The target is a four-helix bundle copper-binding protein from Bacteroidota.

Target sequence: MRNEKLLSTLGNCINHCNYCADACLDEDNVKMMKDCIRTDKVCAEVCSTLNQVLVTGYKNVDGLVKYCIEICNACADECGQHEHQHCQDCAKACRECAKACEAYLA

Starting minibinder: MSEEKKQIIEEIKRLAREADEKYGKPEMAKAFFEELDSLDLDVLRQILRMLRLVQEKAEIIDELAQ

Predicted starting complex, target first:
């Protein structure tokens, strides 16, 4: 499958973002996790859209890839501020996803 | 460019700026916007759906944080 490595990395990022958002809802102070939850859901949705567009063979989508990089890095920045394991794991997954998207553009 | 495509692009720009101000970096959204005219209408519809879902989820999350 073309772009298989990027598609796999997008999928991993989607899973971590969705899991992290769900785990944040179980934290004792969910209000403190609001920004993390929101950026997780945004990142998952952007990665899902890019995955769908790439797997169906659309070309000339570099603008969407660039947007995905920015969202993934913003998600990593937000999640990385929280000490919970699910936030740290999500931040790492988002950084790897941004790197894979950058490599795709290179 | 069709009137439908123009309307979709304008709505994408509006929603993306709102999302970027909350979650991202507005400078990158500008580069994305410069390529919207060249995208297939089907791709633009997928992006618009994406941004509407993002807005909808943000409103639900704000309510949960009460």
């Amino acid at each position: 499958m073309r772009n298989e490595k990027l598609l796999s990395t997008l999928g991993n990022c989607i899973n971590h973002c969705n899991y992290c958002a769900d785990a944040c809802l179980d934290e004792d102070n969910v209000k403190m996790m609001k920004d993390c939850i929101r950026t997780d859901k945004v990142c998952a949705e952007v990665c899902s859209t890019l995955n769908q567009v790439l797997v169906t063979g659309y070309k000339n989508v570099d603008g969407l890839v660039k947007y995905c990089i920015e969202i993934c890095n913003a998600c990593a920045d937000e999640c990385g501020q929280h000490e919970h394991q699910h936030c740290q794991d999500c931040a790492k997954a988002c950084r790897e996803c941004a790197k894979a998207c950058e490599a795709y553009l290179a | 460019m069709s009137e439908e495509k123009k309307q979709i692009i304008e709505e994408i720009k509006r929603l993306a700026r709102e999302a970027d101000e909350k979650y991202g970096k507005p400078e990158m959204a500008k580069a994305f916007f410069e390529e919207l005219d060249s995208l297939d209408l089907d791709v633009l519809r997928q992006i618009l759906r994406m941004l509407r879902l993002v807005q909808e989820k943000a409103e639900i999350i704000d309510e949960l944080a009460q």

All structures and binding outcomes here are computer predictions, not measurements.

The first design is V43I/V54A, both in the binder's third helix. V43 rests against target V53 and Y58, and V54 against target V42 and E45. With this pair, the binder likely ranks below the start, which remains the reference. No reliable bound pose emerges, so contacts can't say which mutation is responsible.

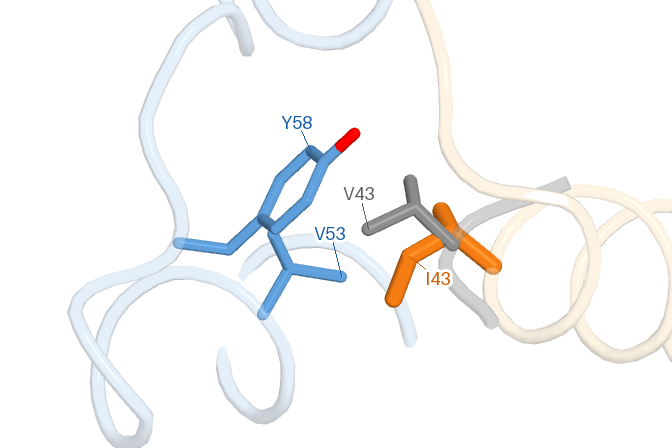
V43I beside target V53 and Y58, with the old side chain gray, the new one orange and target residues blue. Dashes in these pictures mark polar contacts in a single prediction; the text goes by what most predictions agree on, which may be fewer bonds.

Next is L39K/L64A. Binder L39, in a loop, lies against target V61, while binder L64 in helix 3 grazes target L25. The variant's predicted affinity decreases. Its placement is uncertain, but both mutations remove a leucine facing a nonpolar target residue, a plausible cost.

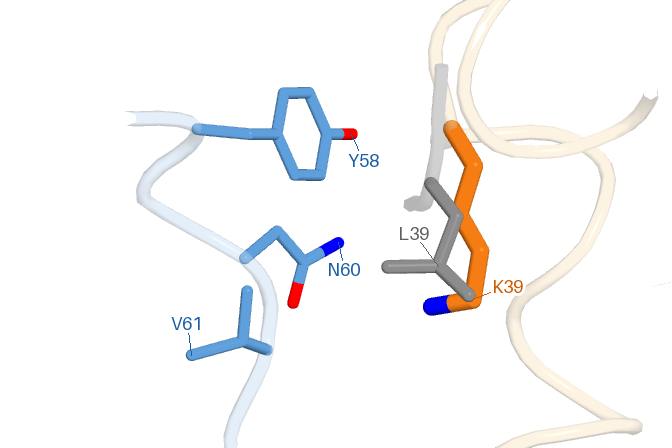
L39K with target Y58, N60 and V61.

A29G changes a binder loop residue that has no consistent target contact. The variant is predicted to be strongly affinity-enhancing and becomes the reference. G29 makes a backbone hydrogen bond to target E70, and binder M28 and F33 now meet target A74 and Y67 respectively, although binder E35 loses its salt bridge to target K66. With no side chain and more backbone freedom, glycine probably lets the loop settle closer.

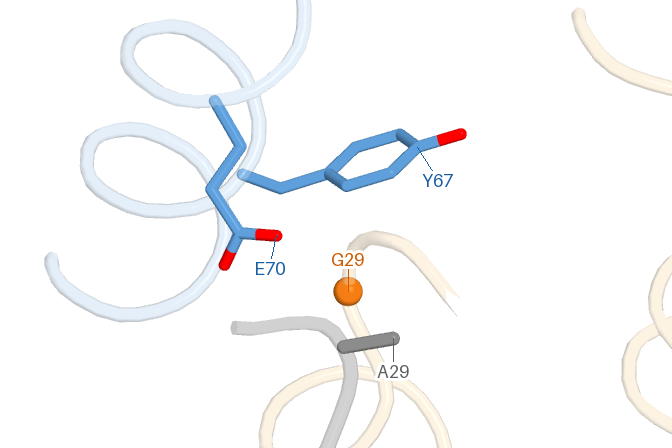
A29G with target Y67 and E70.

D20F replaces a helix 1 aspartate that has no steady partner on the target. Modelled binding appears unaffected, and the mutation is not kept. The ring only brushes target Y67, presumably burying too little surface to matter.

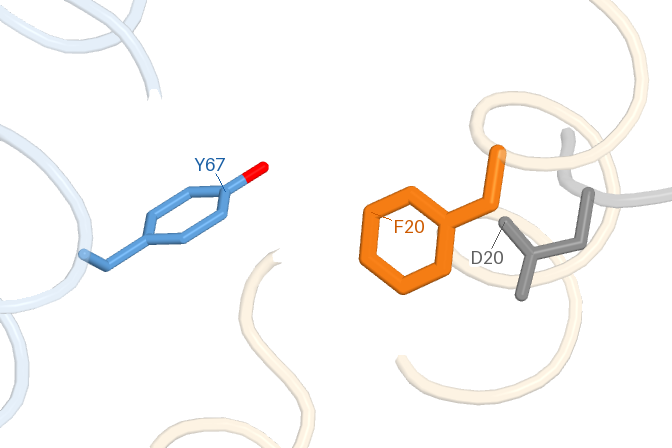
D20F near target Y67.

D42Y/V43F alters the start of helix 3, where D42 hydrogen-bonds to target Y58 and V43 contacts target V53 and Y58. This binder likely ranks below the reference. F43 reaches further, adding target V61 and L64, but Y42 gives up Y58 and merely skims target T56. The lost hydrogen bond or the bulk of two new rings may outweigh the added packing.

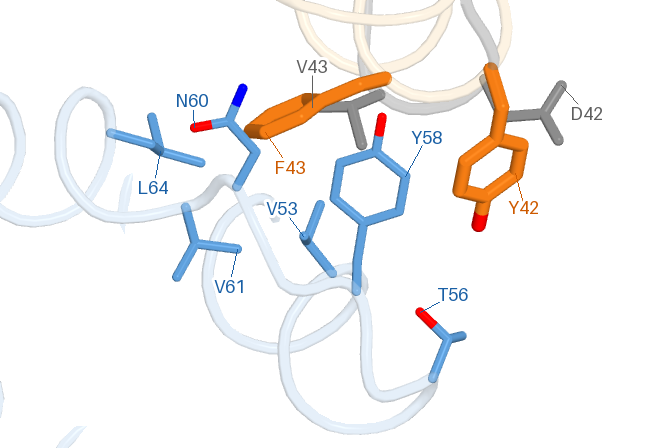
D42Y/V43F among target V53, T56, Y58, N60, V61 and L64.

F32W/I61Y enlarges two residues: F32 in helix 2, which sits on target G63, L64 and Y67, and I61 in helix 3, which touches target I37. Computed affinity drops sharply. There is no dependable pose to inspect, though one or both sites may lack room for a larger side chain.

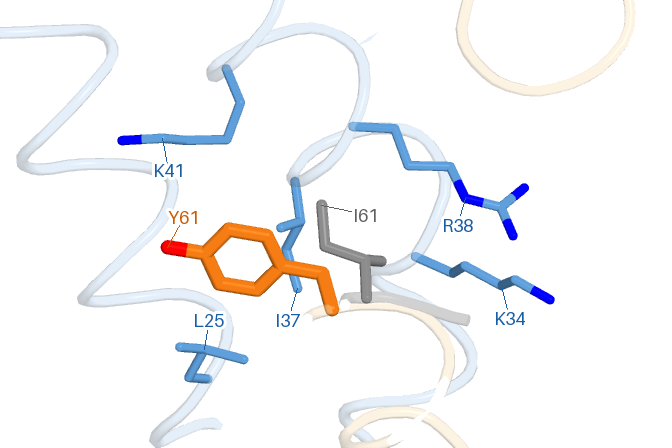
I61Y with target L25, K34, I37, R38 and K41.

V54I returns to the helix 3 valine facing target V42 and E45. It is predicted to enhance affinity and is carried forward. I54 keeps the same partners, so its extra carbon probably fills the space between the target valine and the glutamate's nonpolar stem more snugly.

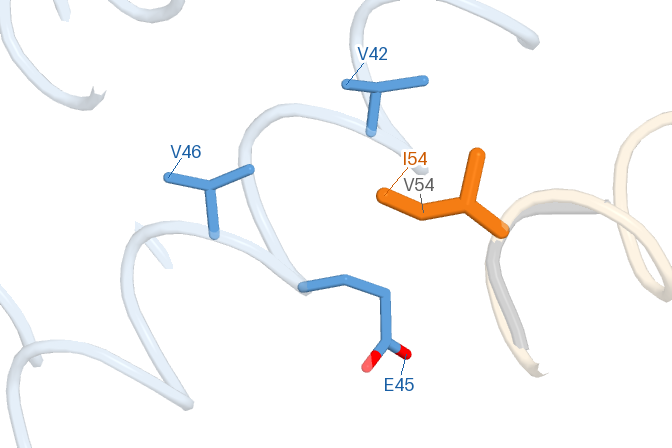
V54I with target V42, E45 and V46.

In G29L/Q46N, the loop glycine bonded to target E70 changes along with a helix 3 glutamine that lightly touches target T49, Q52, V53 and Y58. Predicted binding appears greatly diminished. L29 contacts target Y67 and N46 contacts target V53, but the E70 bond disappears, binder M28 leaves target I71 and A74, and binder F33 leaves Y67. That suggests leucine props the loop away, although Q46N is not tested separately.

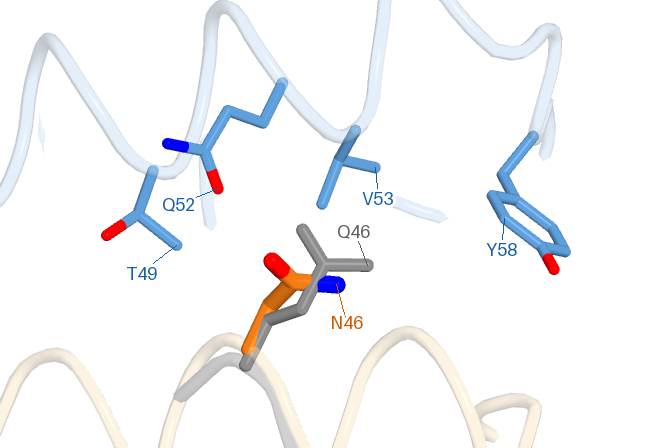
Q46N with target T49, Q52, V53 and Y58.

L51M/A58N changes two helix 3 residues, neither in steady contact with the target. With these mutations, the binder likely ranks above the reference, and it takes over that role. N58 packs and hydrogen-bonds with target R38, binder I61 picks up target K34 and K41, and M51 still has no regular partner. An amide oxygen is a good acceptor for arginine, which offers one explanation, but the gain belongs to the pair.

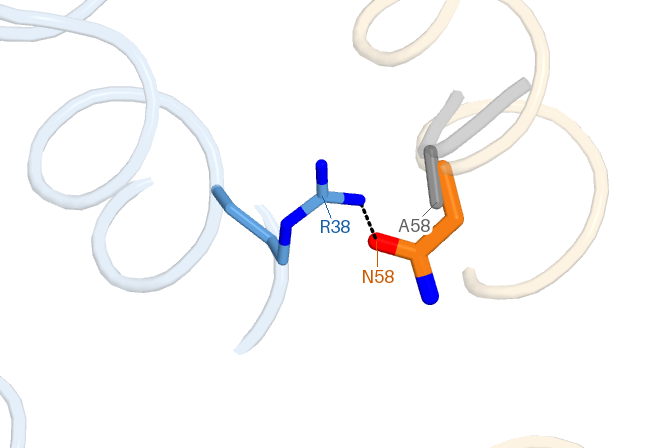
A58N next to target R38.

Y23M/K57E comes next. Y23 in helix 1 leans on target R38, while K57 in helix 3 lies against target K41 and forms a salt bridge with target E45. Predicted affinity increases, and both mutations are kept. M23 retains R38 and adds target V42 and I71, while E57 stays on K41 without the E45 bridge. Binder K22 also gains contact with R38, and binder S38 hydrogen-bonds to target N60. Flexible methionine may fit the nonpolar patch better, and glutamate may suit the neighboring lysine, but their effects can't be separated.

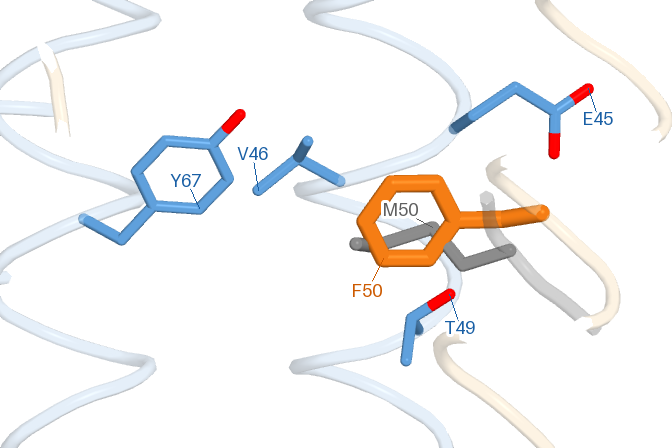
M50F with target E45, V46, T49 and Y67.



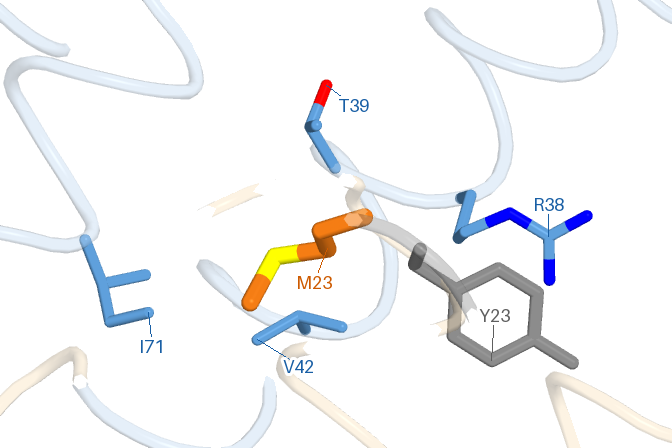
Y23M with target R38, T39, V42 and I71, the old binder overlaid on the new pose.

M50F is tried just before that pair, on the L51M/A58N reference. M50 in helix 3 nestles against target E45, V46 and T49. The variant is predicted to be strongly affinity-lowering against that reference and is not kept. F50 touches the same residues, but binder L53 and K57 both lose their hold on target E45. A rigid ring probably can't adapt to this site as methionine does.

Building on Y23M/K57E, Q46V/D62Y changes two helix 3 positions. Q46 grazes target T49, Q52 and V53, and D62 forms a salt bridge with target R38. Modelled binding appears diminished. V46 makes the same light contacts, whereas Y62 has no steady partner and binder I61 loses target K34. Removing the charge pair is a likely cause, though valine's low helix propensity could contribute.

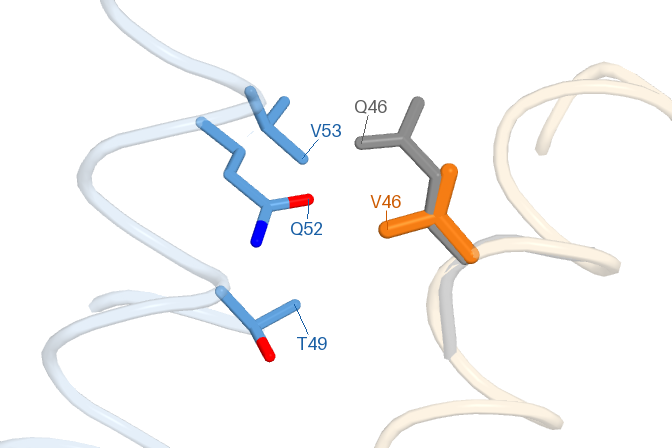
Q46V with target T49, Q52 and V53.

L64F replaces the leucine near the end of helix 3 that now rests on target L25. The binder likely ranks alongside the reference, so leucine stays. F64 adds target V30 and I37, and the contacts don't explain why this brings no benefit.

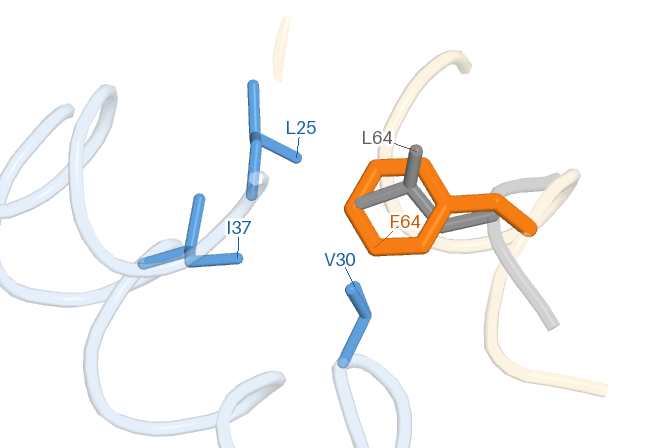
L64F with target L25, V30 and I37.

G29H swaps the loop glycine whose backbone bonds to target E70. Expected affinity falls steeply. H29 only brushes target Y67, the E70 bond is gone, and binder F33 and S38 lose target Y67 and N60 respectively. Alanine, leucine and histidine all lack the E70 bond, supporting the idea that a side chain here obstructs the loop's approach.

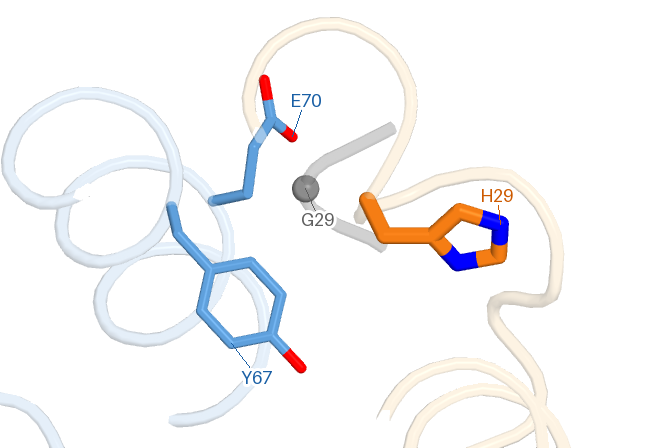
G29H with target Y67 and E70.

R49K changes a helix 3 arginine in marginal contact with target Q52. It is predicted to preserve affinity and is not adopted. K49 has no consistent target contact, as might be expected of a peripheral position that tolerates a swap of like charges.

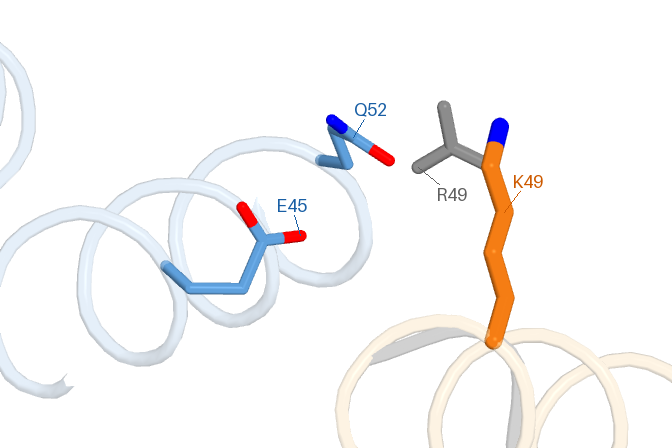
R49K with target E45 and Q52.

M28R puts a charge at the loop position that lies against target E70 and I71. In its presence, computed binding appears much weaker. R28 keeps I71 but makes no salt bridge with E70, and binder M23 and I47 lose target I71 and L64 respectively. The charged group probably disturbs the nonpolar packing that the two methionines share around I71.

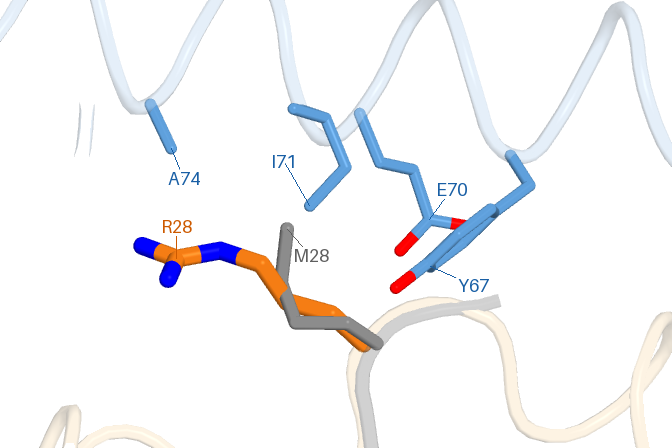
M28R with target Y67, E70, I71 and A74.

The best design overall is Y23M/A29G/L51M/V54I/K57E/A58N, which has a confidently modelled interface and is predicted to bind far better than the start.

Final sequence: MSEEKKQIIEEIKRLAREADEKMGKPEMGKAFFEELDSLDLDVLRQILRMMRLIQEENEIIDELAQ

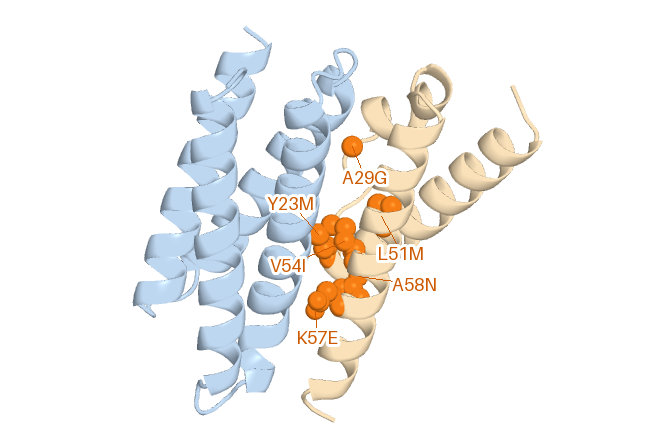
The final complex, with the target pale blue, the binder pale orange and side chains that differ from the start as orange spheres.

For this target, the predictions favor a binder loop that sits close to target E70 and I71, with glycine at 29 for the backbone hydrogen bond and methionine at 28. They also favor nonpolar side chains sized to their sites: binder F32 and F33 on target Y67, flexible M50 on target V46 and T49, I54 on target V42, and I61 on target I37. Binder L39 and V43 cover the target loop around Y58 and N60. Around target R38, the preferred binder offers N58 as a hydrogen-bond partner, D62 as a countercharge and M23 for packing, with E57 beside target K41, although the evidence for these comes from paired mutations.

The predictions argue against a side chain at binder position 29, arginine at 28 and phenylalanine at 50. Less directly, they disfavor extra bulk at 32/61 or 42/43, and giving up the leucines at 39/64 or the acid at 62. Added rings at 20 or 64 make little predicted difference, so more contact alone is no guarantee of a better design.